Lessons from a nanobody modeled against a DUF262 domain protein

The target, a DUF262 domain-containing protein from Actinomycetes: MSSLKEKPTAATFDVEALVAAAWNGEIRVPHFQRGFRWAREDVRRLFDSIVKGYPVGSLLLWERPAAQQQVTLGALHFDAPATDAAQWVVDGQQRITALANALHPSGQSDQKFALSYNLKNGKFISSPPTADPMVIPLPIVLSPADPEMVRPVPRDCGAP

The starting nanobody: QVQLVETGGGLVQAGGSLRLSCATSGFTFSLYAMGWYRQAPGKERELVASISILGSTNYADSVKGRFTISRDNAKNTISLEMNSLKPDDTAVYYCNIRNGYDSDYENWGQGTQVTVSS

Structure prediction before any mutation:
């Protein structure tokens, strides 16, 4: 009956791998579910929960083919390749969208996703308009560093 | 630096089996999709099997049902189990990172030779 792999409700997931999969075009959001509806405060609360080790809920994914397509995921726009085994999000699209955008450097250009970590008090805050050495943008704090890595890069839809 | 080392090739009779292994280093393995490719003399390199970041697999039609790709994120390796081998499977086999965009990772290992005799 079901063609989906359903993850347990209490299961944790590797946020870095999930985000990398989203950036790589492995995760697709069905057209009828594509609106991002969270405010910045919802995004902040998600990261606060992750840092405290709280469960962030389960995802419901449906493995099926996807054509090559231009994907919009929040503020990210990229050309995802065709694949026979994409992971279509049935439930959890707000969380995936928030994670993928807030951890991507391009997300700092969108008020909903422009978050930083305040080293002075250990809290996530809106990224300040001017640089502060004690306030570190989220992509810098949480993105893995890999000096020889070829990483997927969403196509910048705002570039000339 | 990224290193990709393929092993497990050899000479085998048609109908036989081989297991290829790819040891990787120099990158955070669990964050990348991986693929096995092959190149026969005079032909272009072709994708044989792929495994996604989240573990989904995909196969070329010519090997479906006979080959199985797997990954071990604890050991930073991918493997290719090859069963029911045919002479047409004769090629040098390579592993590599699969990029989700059109840009290719251009650093290939030496590969491992698989030769299937009649």
């Amino acid at each position: 009956m079901s063609s989906l792999k359903e993850k347990p409700t209490a299961a944790t997931f590797d946020v870095e791998a999930l985000v990398a999969a989203a950036w790589n075009g492995e995760i697709r959001v069905p057209h009828f579910q594509r609106g991002f509806r969270w405010a910045r405060e919802d995004v902040r609360r998600l990261f606060d929960s992750i840092v405290k080790g709280y469960p962030v809920g389960s995802l419901l994914l449906w493995e099926r083919p996807a054509a090559q397509q231009q994907v919009t995921l929040g503020a990210l726009h990229f050309d995802a390749p065709a694949t026979d085994a994409a992971q279509w999000v049935v439930d959890g699209q707000q969380r995936i969208t928030a994670l993928a955008n807030a951890l991507h450097p391009s997300g700092q250009s969108d008020q909903k996703f422009a978050l930083s970590y305040n080293l002075k008090n250990g809290k996530f805050i809106s990224s300040p308009p001017t640089a502060d050495p004690m306030v570190i943008p989220l992509p810098i704090v949480l993105s893995p560093a890999d000096p020889e890595m070829v990483r997927p890069v969403p196509r910048d839809c705002g570039a000339p | 630096q990224v290193q990709l080392v393929e092993t497990g090739g050899g000479l085998v009779q048609a109908g036989g089996s081989l297991r290829l292994s790819c040891a990787t280093s120099g990158f955070t393995f669990s964050l990348y999709a991986m693929g096995w490719y092959r190149q026969a003399p005079g032909k272009e390199r072709e994708l044989v099997a792929s495994i996604s970041i989240l573990g989904s697999t995909n196969y070329a039609d010519s090997v479906k049902g006979r080959f199985t790709i797997s990954r071990d994120n604890a050991k930073n390796t991918i493997s290719l189990e090859m069963n029911s081998l045919k002479p047409d499977d004769t090629a040098v086999y390579y592993c590599n990172i699969r990029n989700g965009y059109d840009s290719d990772y251009e650093n290939w290992g030496q590969g491992t030779q698989v030769t299937v005799s009649s």

The site centered on a target helix carrying Glu16, Ala17, Ala20, Ala21, Trp23 and Asn24, and the following loop with Glu26 and Ile27. The nanobody approached it with all three binding loops, CDR1, CDR2 and CDR3, numbered here sequentially along the chain. All structures and binding outcomes were computed, and none was tested experimentally. Each mutant was built from the best design so far and compared with it.

The first mutant changed CDR3 aspartate 102, which had no steady target contact, to tyrosine. The predicted effect on binding was neutral, and the change was dropped. The ring reached target Pro81, but binder Tyr101 lost target Phe78, perhaps an even trade.

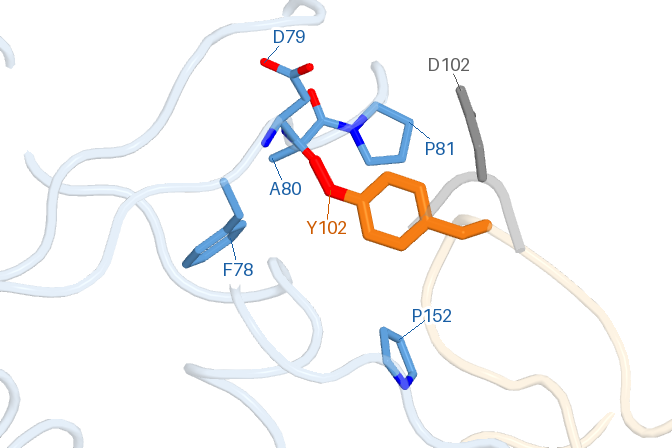
Aspartate 102 to tyrosine near target Phe78 and Pro81, with the old side chain gray, the new one orange and target residues blue. Each close-up shows one of several predicted models, with close polar atoms joined by dashes; some don't hold up in repeat predictions, and the text doesn't count them.

Next, CDR3 asparagine 99, which grazed target Asn24, Val150 and Pro152, was changed to isoleucine. Predicted binding diminished sharply, and the model could not place the binder reliably. Such slight contacts did not explain the loss; the asparagine may have supported the loop's shape.

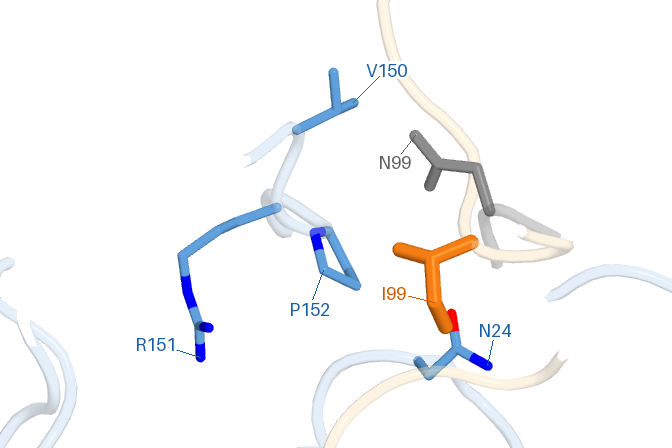
Asparagine 99 to isoleucine, overlaid on the earlier pose near target Asn24, Val150 and Pro152.

Another CDR3 mutant combined glycine 100 to aspartate with tyrosine 101 to asparagine. The glycine's backbone had hydrogen-bonded to target Asn24, while the tyrosine bonded to the Trp23 backbone and lay against Trp23, Phe78 and Val153. The modeled interaction suffered badly, leaving no dependable pose. Losing the ring was a plausible cause, though neither change was isolated.

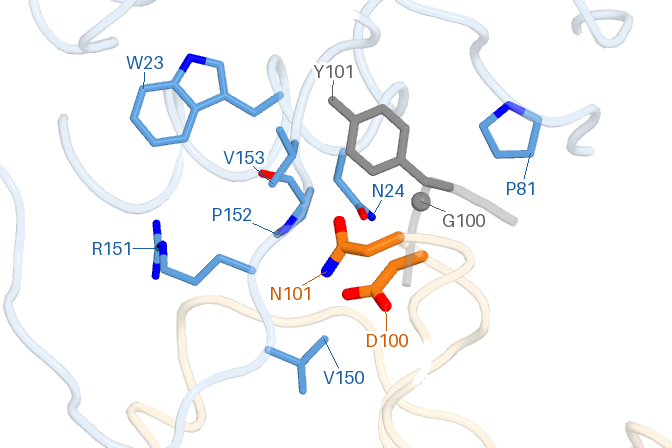
Glycine 100 to aspartate and tyrosine 101 to asparagine, overlaid on the earlier pose near target Trp23 and Asn24.

Glycine 100, with its backbone bond to Asn24, was then changed to histidine. In silico this looked like an upgrade, and it became the best design so far. The pose shifted and binder Tyr101 lost Phe78, but the histidine kept the bond and reached target Pro81. Its ring probably supplied packing that glycine could not.

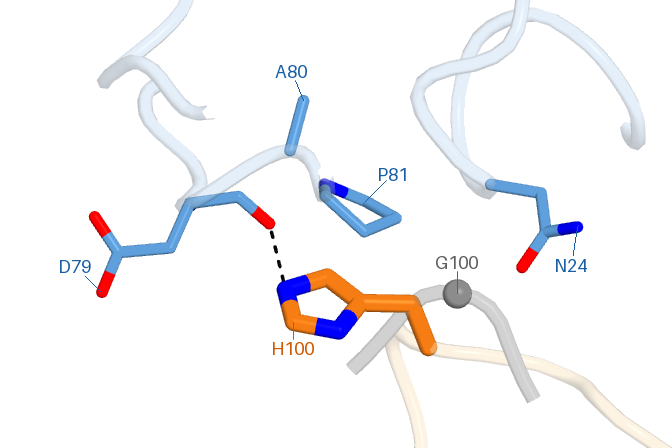
Glycine 100 to histidine near target Asn24 and Pro81.

In CDR2, isoleucine 53 to arginine came with serine 56 to tryptophan. The isoleucine had rested on target Ala17, Ala20, Ala21, Asn24 and Glu26, its backbone bonded to Glu26. The serine had hydrogen-bonded to Glu63, Gln87 and the Ala85 backbone. Binding was expected to decrease greatly, and no reliable pose emerged. Either a charge on the alanine patch or a bulky ring at 56 could have been responsible.

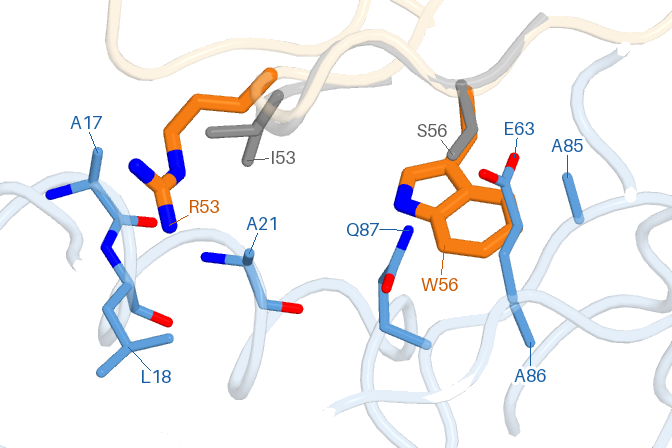
Isoleucine 53 to arginine and serine 56 to tryptophan, overlaid on the earlier pose near target Ala17, Ala21, Glu63 and Gln87.

The next mutant changed CDR1 serine 30 to arginine and CDR3 serine 103 to glycine; neither serine had held a steady contact. The predicted effect was an improvement, and both were carried forward. Arg30 formed salt bridges with target Asp14 and Glu16, while Gly103 made no steady contact. Charge pairing was the likelier explanation, although the glycine might have helped through loop shape.

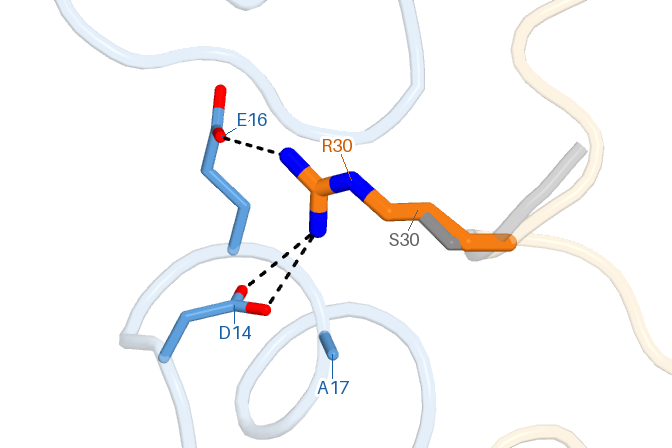
Serine 30 to arginine near target Asp14 and Glu16.

CDR1 leucine 31, lying against target Glu16, Ala17, Ala20 and Val150, was changed to valine, together with isoleucine 53 to glutamine on the alanine patch. Predicted binding fell steeply. In a shifted pose, the valine retained only Glu16, and the glutamine touched the alanines but lost the backbone bond to Glu26, as did binder Leu54. Despite some new contacts nearby, the pair seemed to loosen the grip on the helix and loop.

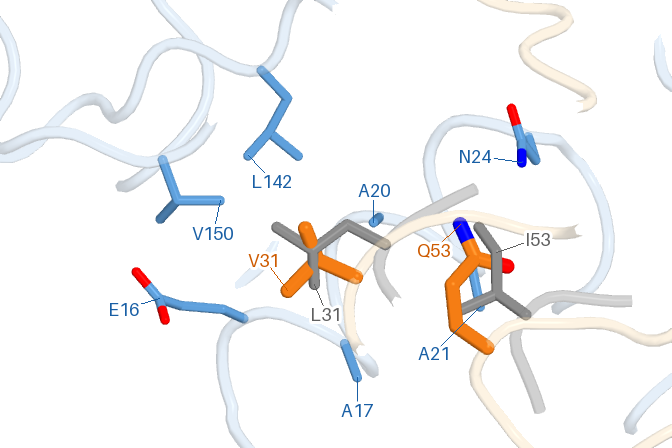
Leucine 31 to valine and isoleucine 53 to glutamine near target Glu16, Ala17, Ala20 and Ala21.

Isoleucine 53, spanning the alanines, Asn24 and Glu26, was then changed to valine alone. The modeled interaction suffered, and the isoleucine stayed. Valine kept the backbone bond but lost Ala20 and Asn24, and binder Leu54 lost target Ile27. Being one carbon shorter apparently left the patch incompletely covered.

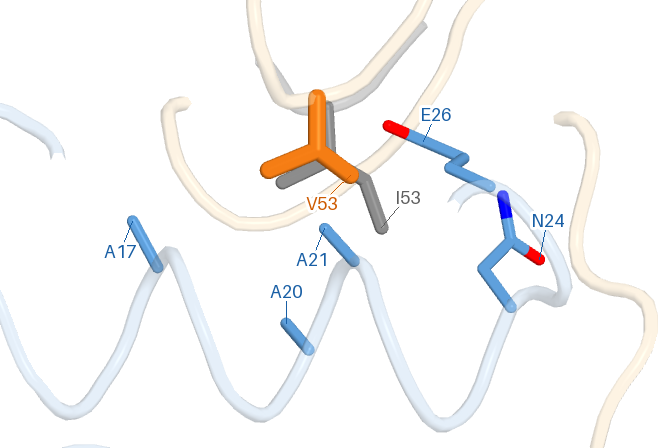
Isoleucine 53 to valine near target Ala20, Asn24 and Glu26.

CDR1 tyrosine 32, then without steady contacts, was changed to proline, alongside serine 56 to leucine at the hydrogen bonds to Glu63, Ala85 and Gln87. Computationally this looked like a major downgrade, with no settled placement. Proline could have distorted CDR1, or leucine could have crowded a polar corner.

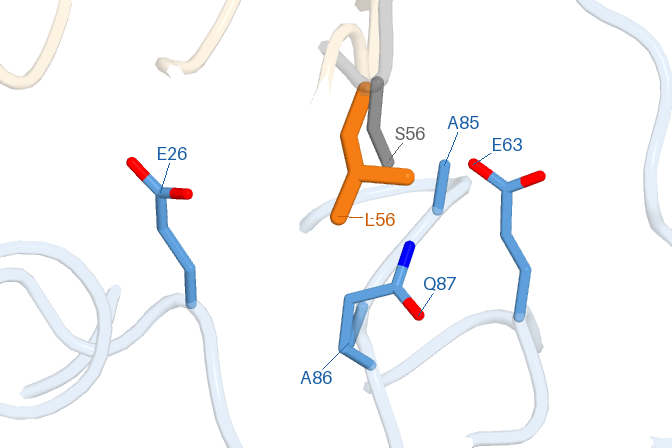
Serine 56 to leucine, overlaid on the earlier pose near target Glu63, Ala85 and Gln87.

Leucine 54 to lysine was paired with asparagine 99 to tyrosine. The CDR2 leucine had nestled against target Phe13, Ala21 and Ile27, its backbone bonded to Glu26; the asparagine only brushed Asn24. Binding was expected to drop greatly, and the pose was unresolved. Lysine seemed ill suited to those nonpolar neighbors, but replacing Asn99 had already been costly by itself.

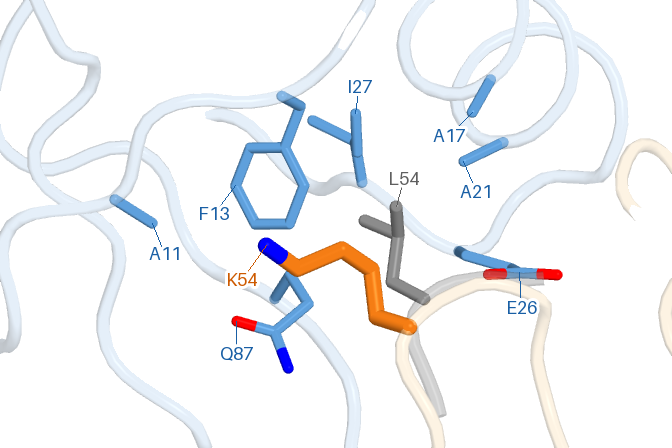
Leucine 54 to lysine, overlaid on the earlier pose near target Phe13, Ala21 and Ile27.

Leucine 31, against Glu16, Ala17, Ala20 and Val150, was next changed to tyrosine. The predicted effect was a large reduction, without a trustworthy pose. The ring was probably too big for the space beside the helix.

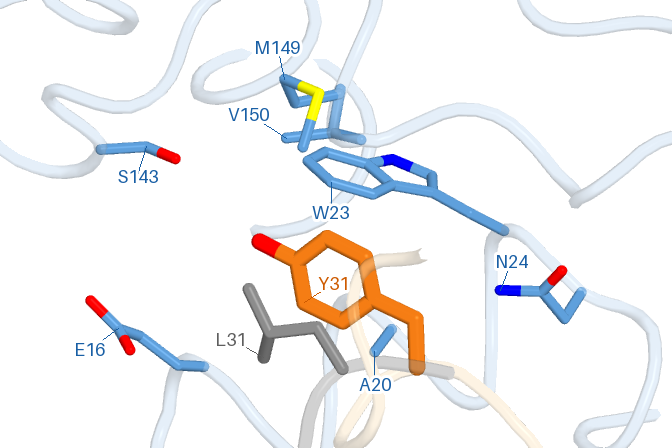
Leucine 31 to tyrosine near target Glu16, Ala20 and Val150.

Two CDR2 changes followed, serine 52 to glycine and serine 56 to glycine. Ser52 had hydrogen-bonded to target Glu26, and Ser56 to Glu63, Ala85 and Gln87. Predicted binding was enhanced, and both changes were kept. The glycines only skimmed the target, while binder Tyr101 gained target Leu142. The contacts did not readily explain the gain; smaller, more flexible residues may have let the loop settle better.

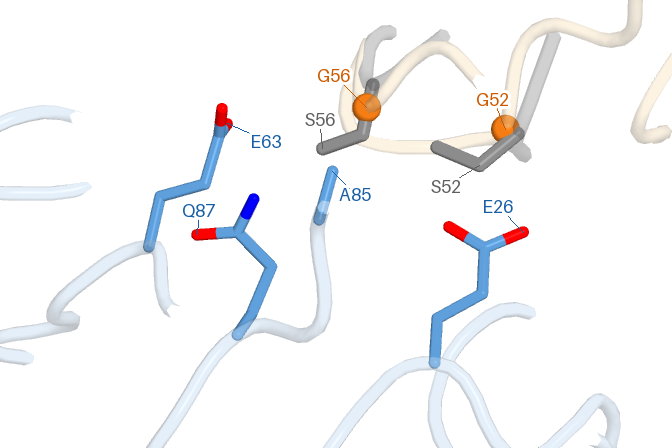
Serine 52 to glycine and serine 56 to glycine near target Glu26, Glu63, Ala85 and Gln87.

In CDR3, arginine 98, which grazed Asn24, was changed to alanine, and histidine 100, backbone-bonded to Asn24, to isoleucine. The modeled interaction was about as good as before, and neither was adopted. Ala98 had no steady contact, while Ile100 kept the bond and packed against Asn24 and Pro81. The pose shifted, and binder Val2 and Tyr32 left target Pro144. Position 100 apparently did not require a ring.

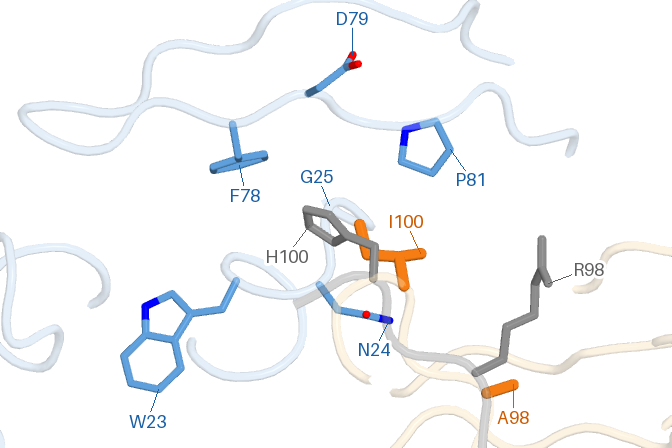
Arginine 98 to alanine and histidine 100 to isoleucine near target Asn24 and Pro81.

Isoleucine 53 to tyrosine was combined with tyrosine 101 to histidine. The isoleucine had covered the alanines and Glu26, and the tyrosine had lain against target Trp23, Asn24 and Leu142. In silico this looked like a severe downgrade. Tyr53 gained a hydrogen bond to Asn24 but lost Ala17, His101 made only glancing contacts, and the pose shifted. The lost packing probably outweighed the new bonds.

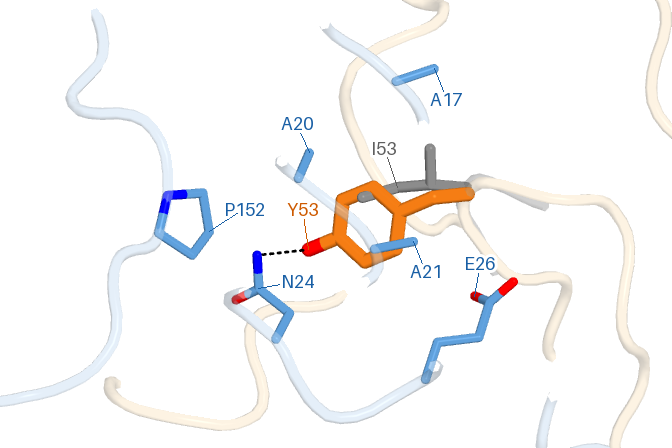
Isoleucine 53 to tyrosine near target Ala17, Ala20, Ala21 and Asn24.

Leucine 31 to isoleucine came with tyrosine 32 to glutamine. The leucine had touched target Glu16 and Ala17; the tyrosine now bonded to the Ser143 backbone and rested on Pro144. Binding was expected to stay level, and the pair was not kept. Ile31 retained both contacts and added Leu142, while Gln32 held Pro144 and bonded to the Leu142 backbone. Binder Val2 lost Pro144, but the new residues seemingly did much the same jobs.

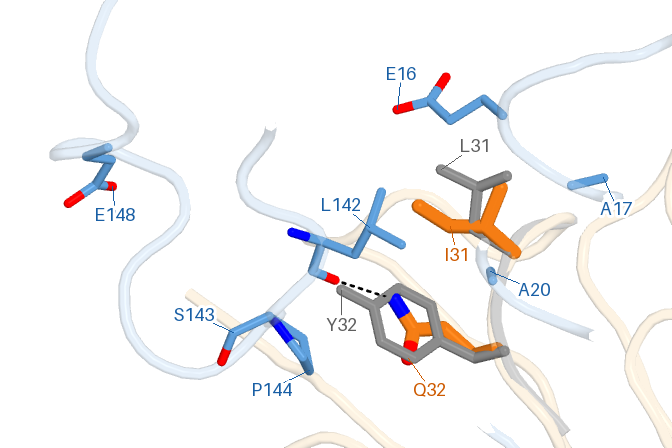
Leucine 31 to isoleucine and tyrosine 32 to glutamine near target Glu16, Leu142 and Pro144.

The best design overall carried Arg30, Gly52, Gly56, His100 and Gly103. It was predicted to bind far better than the start, with moderate confidence in its interface.

Its sequence: QVQLVETGGGLVQAGGSLRLSCATSGFTFRLYAMGWYRQAPGKERELVASIGILGGTNYADSVKGRFTISRDNAKNTISLEMNSLKPDDTAVYYCNIRNHYDGDYENWGQGTQVTVSS

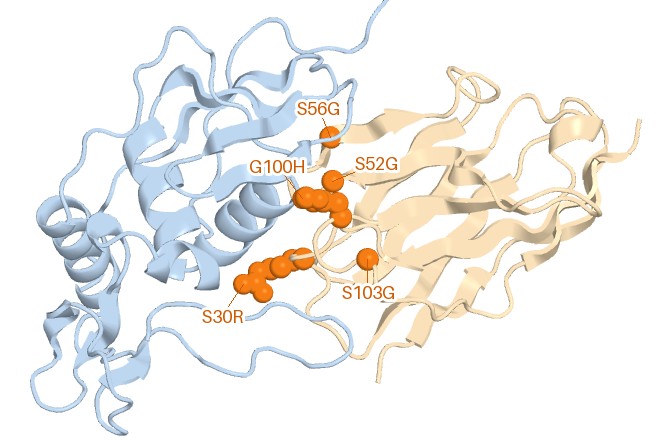
The final complex, with the target pale blue, the binder pale orange and side chains that differ from the start as orange spheres.

For this target, the predictions favored a nonpolar center: binder Ile53 on the helix alanines and Leu54 against target Leu18, Ala21 and Ile27, both backbone-bonded to Glu26. Around it, they favored leucine or isoleucine at 31, arginine at 30 facing target Asp14 and Glu16, and glycines at 52 and 56, the arginine and glycines resting on paired changes. In CDR3 they favored Asn99, histidine or perhaps isoleucine at 100 with a backbone bond to target Asn24, and Tyr101 against Trp23. Several binder residues, including Tyr32, also gathered around target Pro144. The models argued against shortening Ile53, placing tyrosine at 31 or isoleucine at 99 and, less certainly because the changes came in pairs, putting polar or aromatic residues at 53, charge at 54, bulk at 56 or smaller polar residues at 101.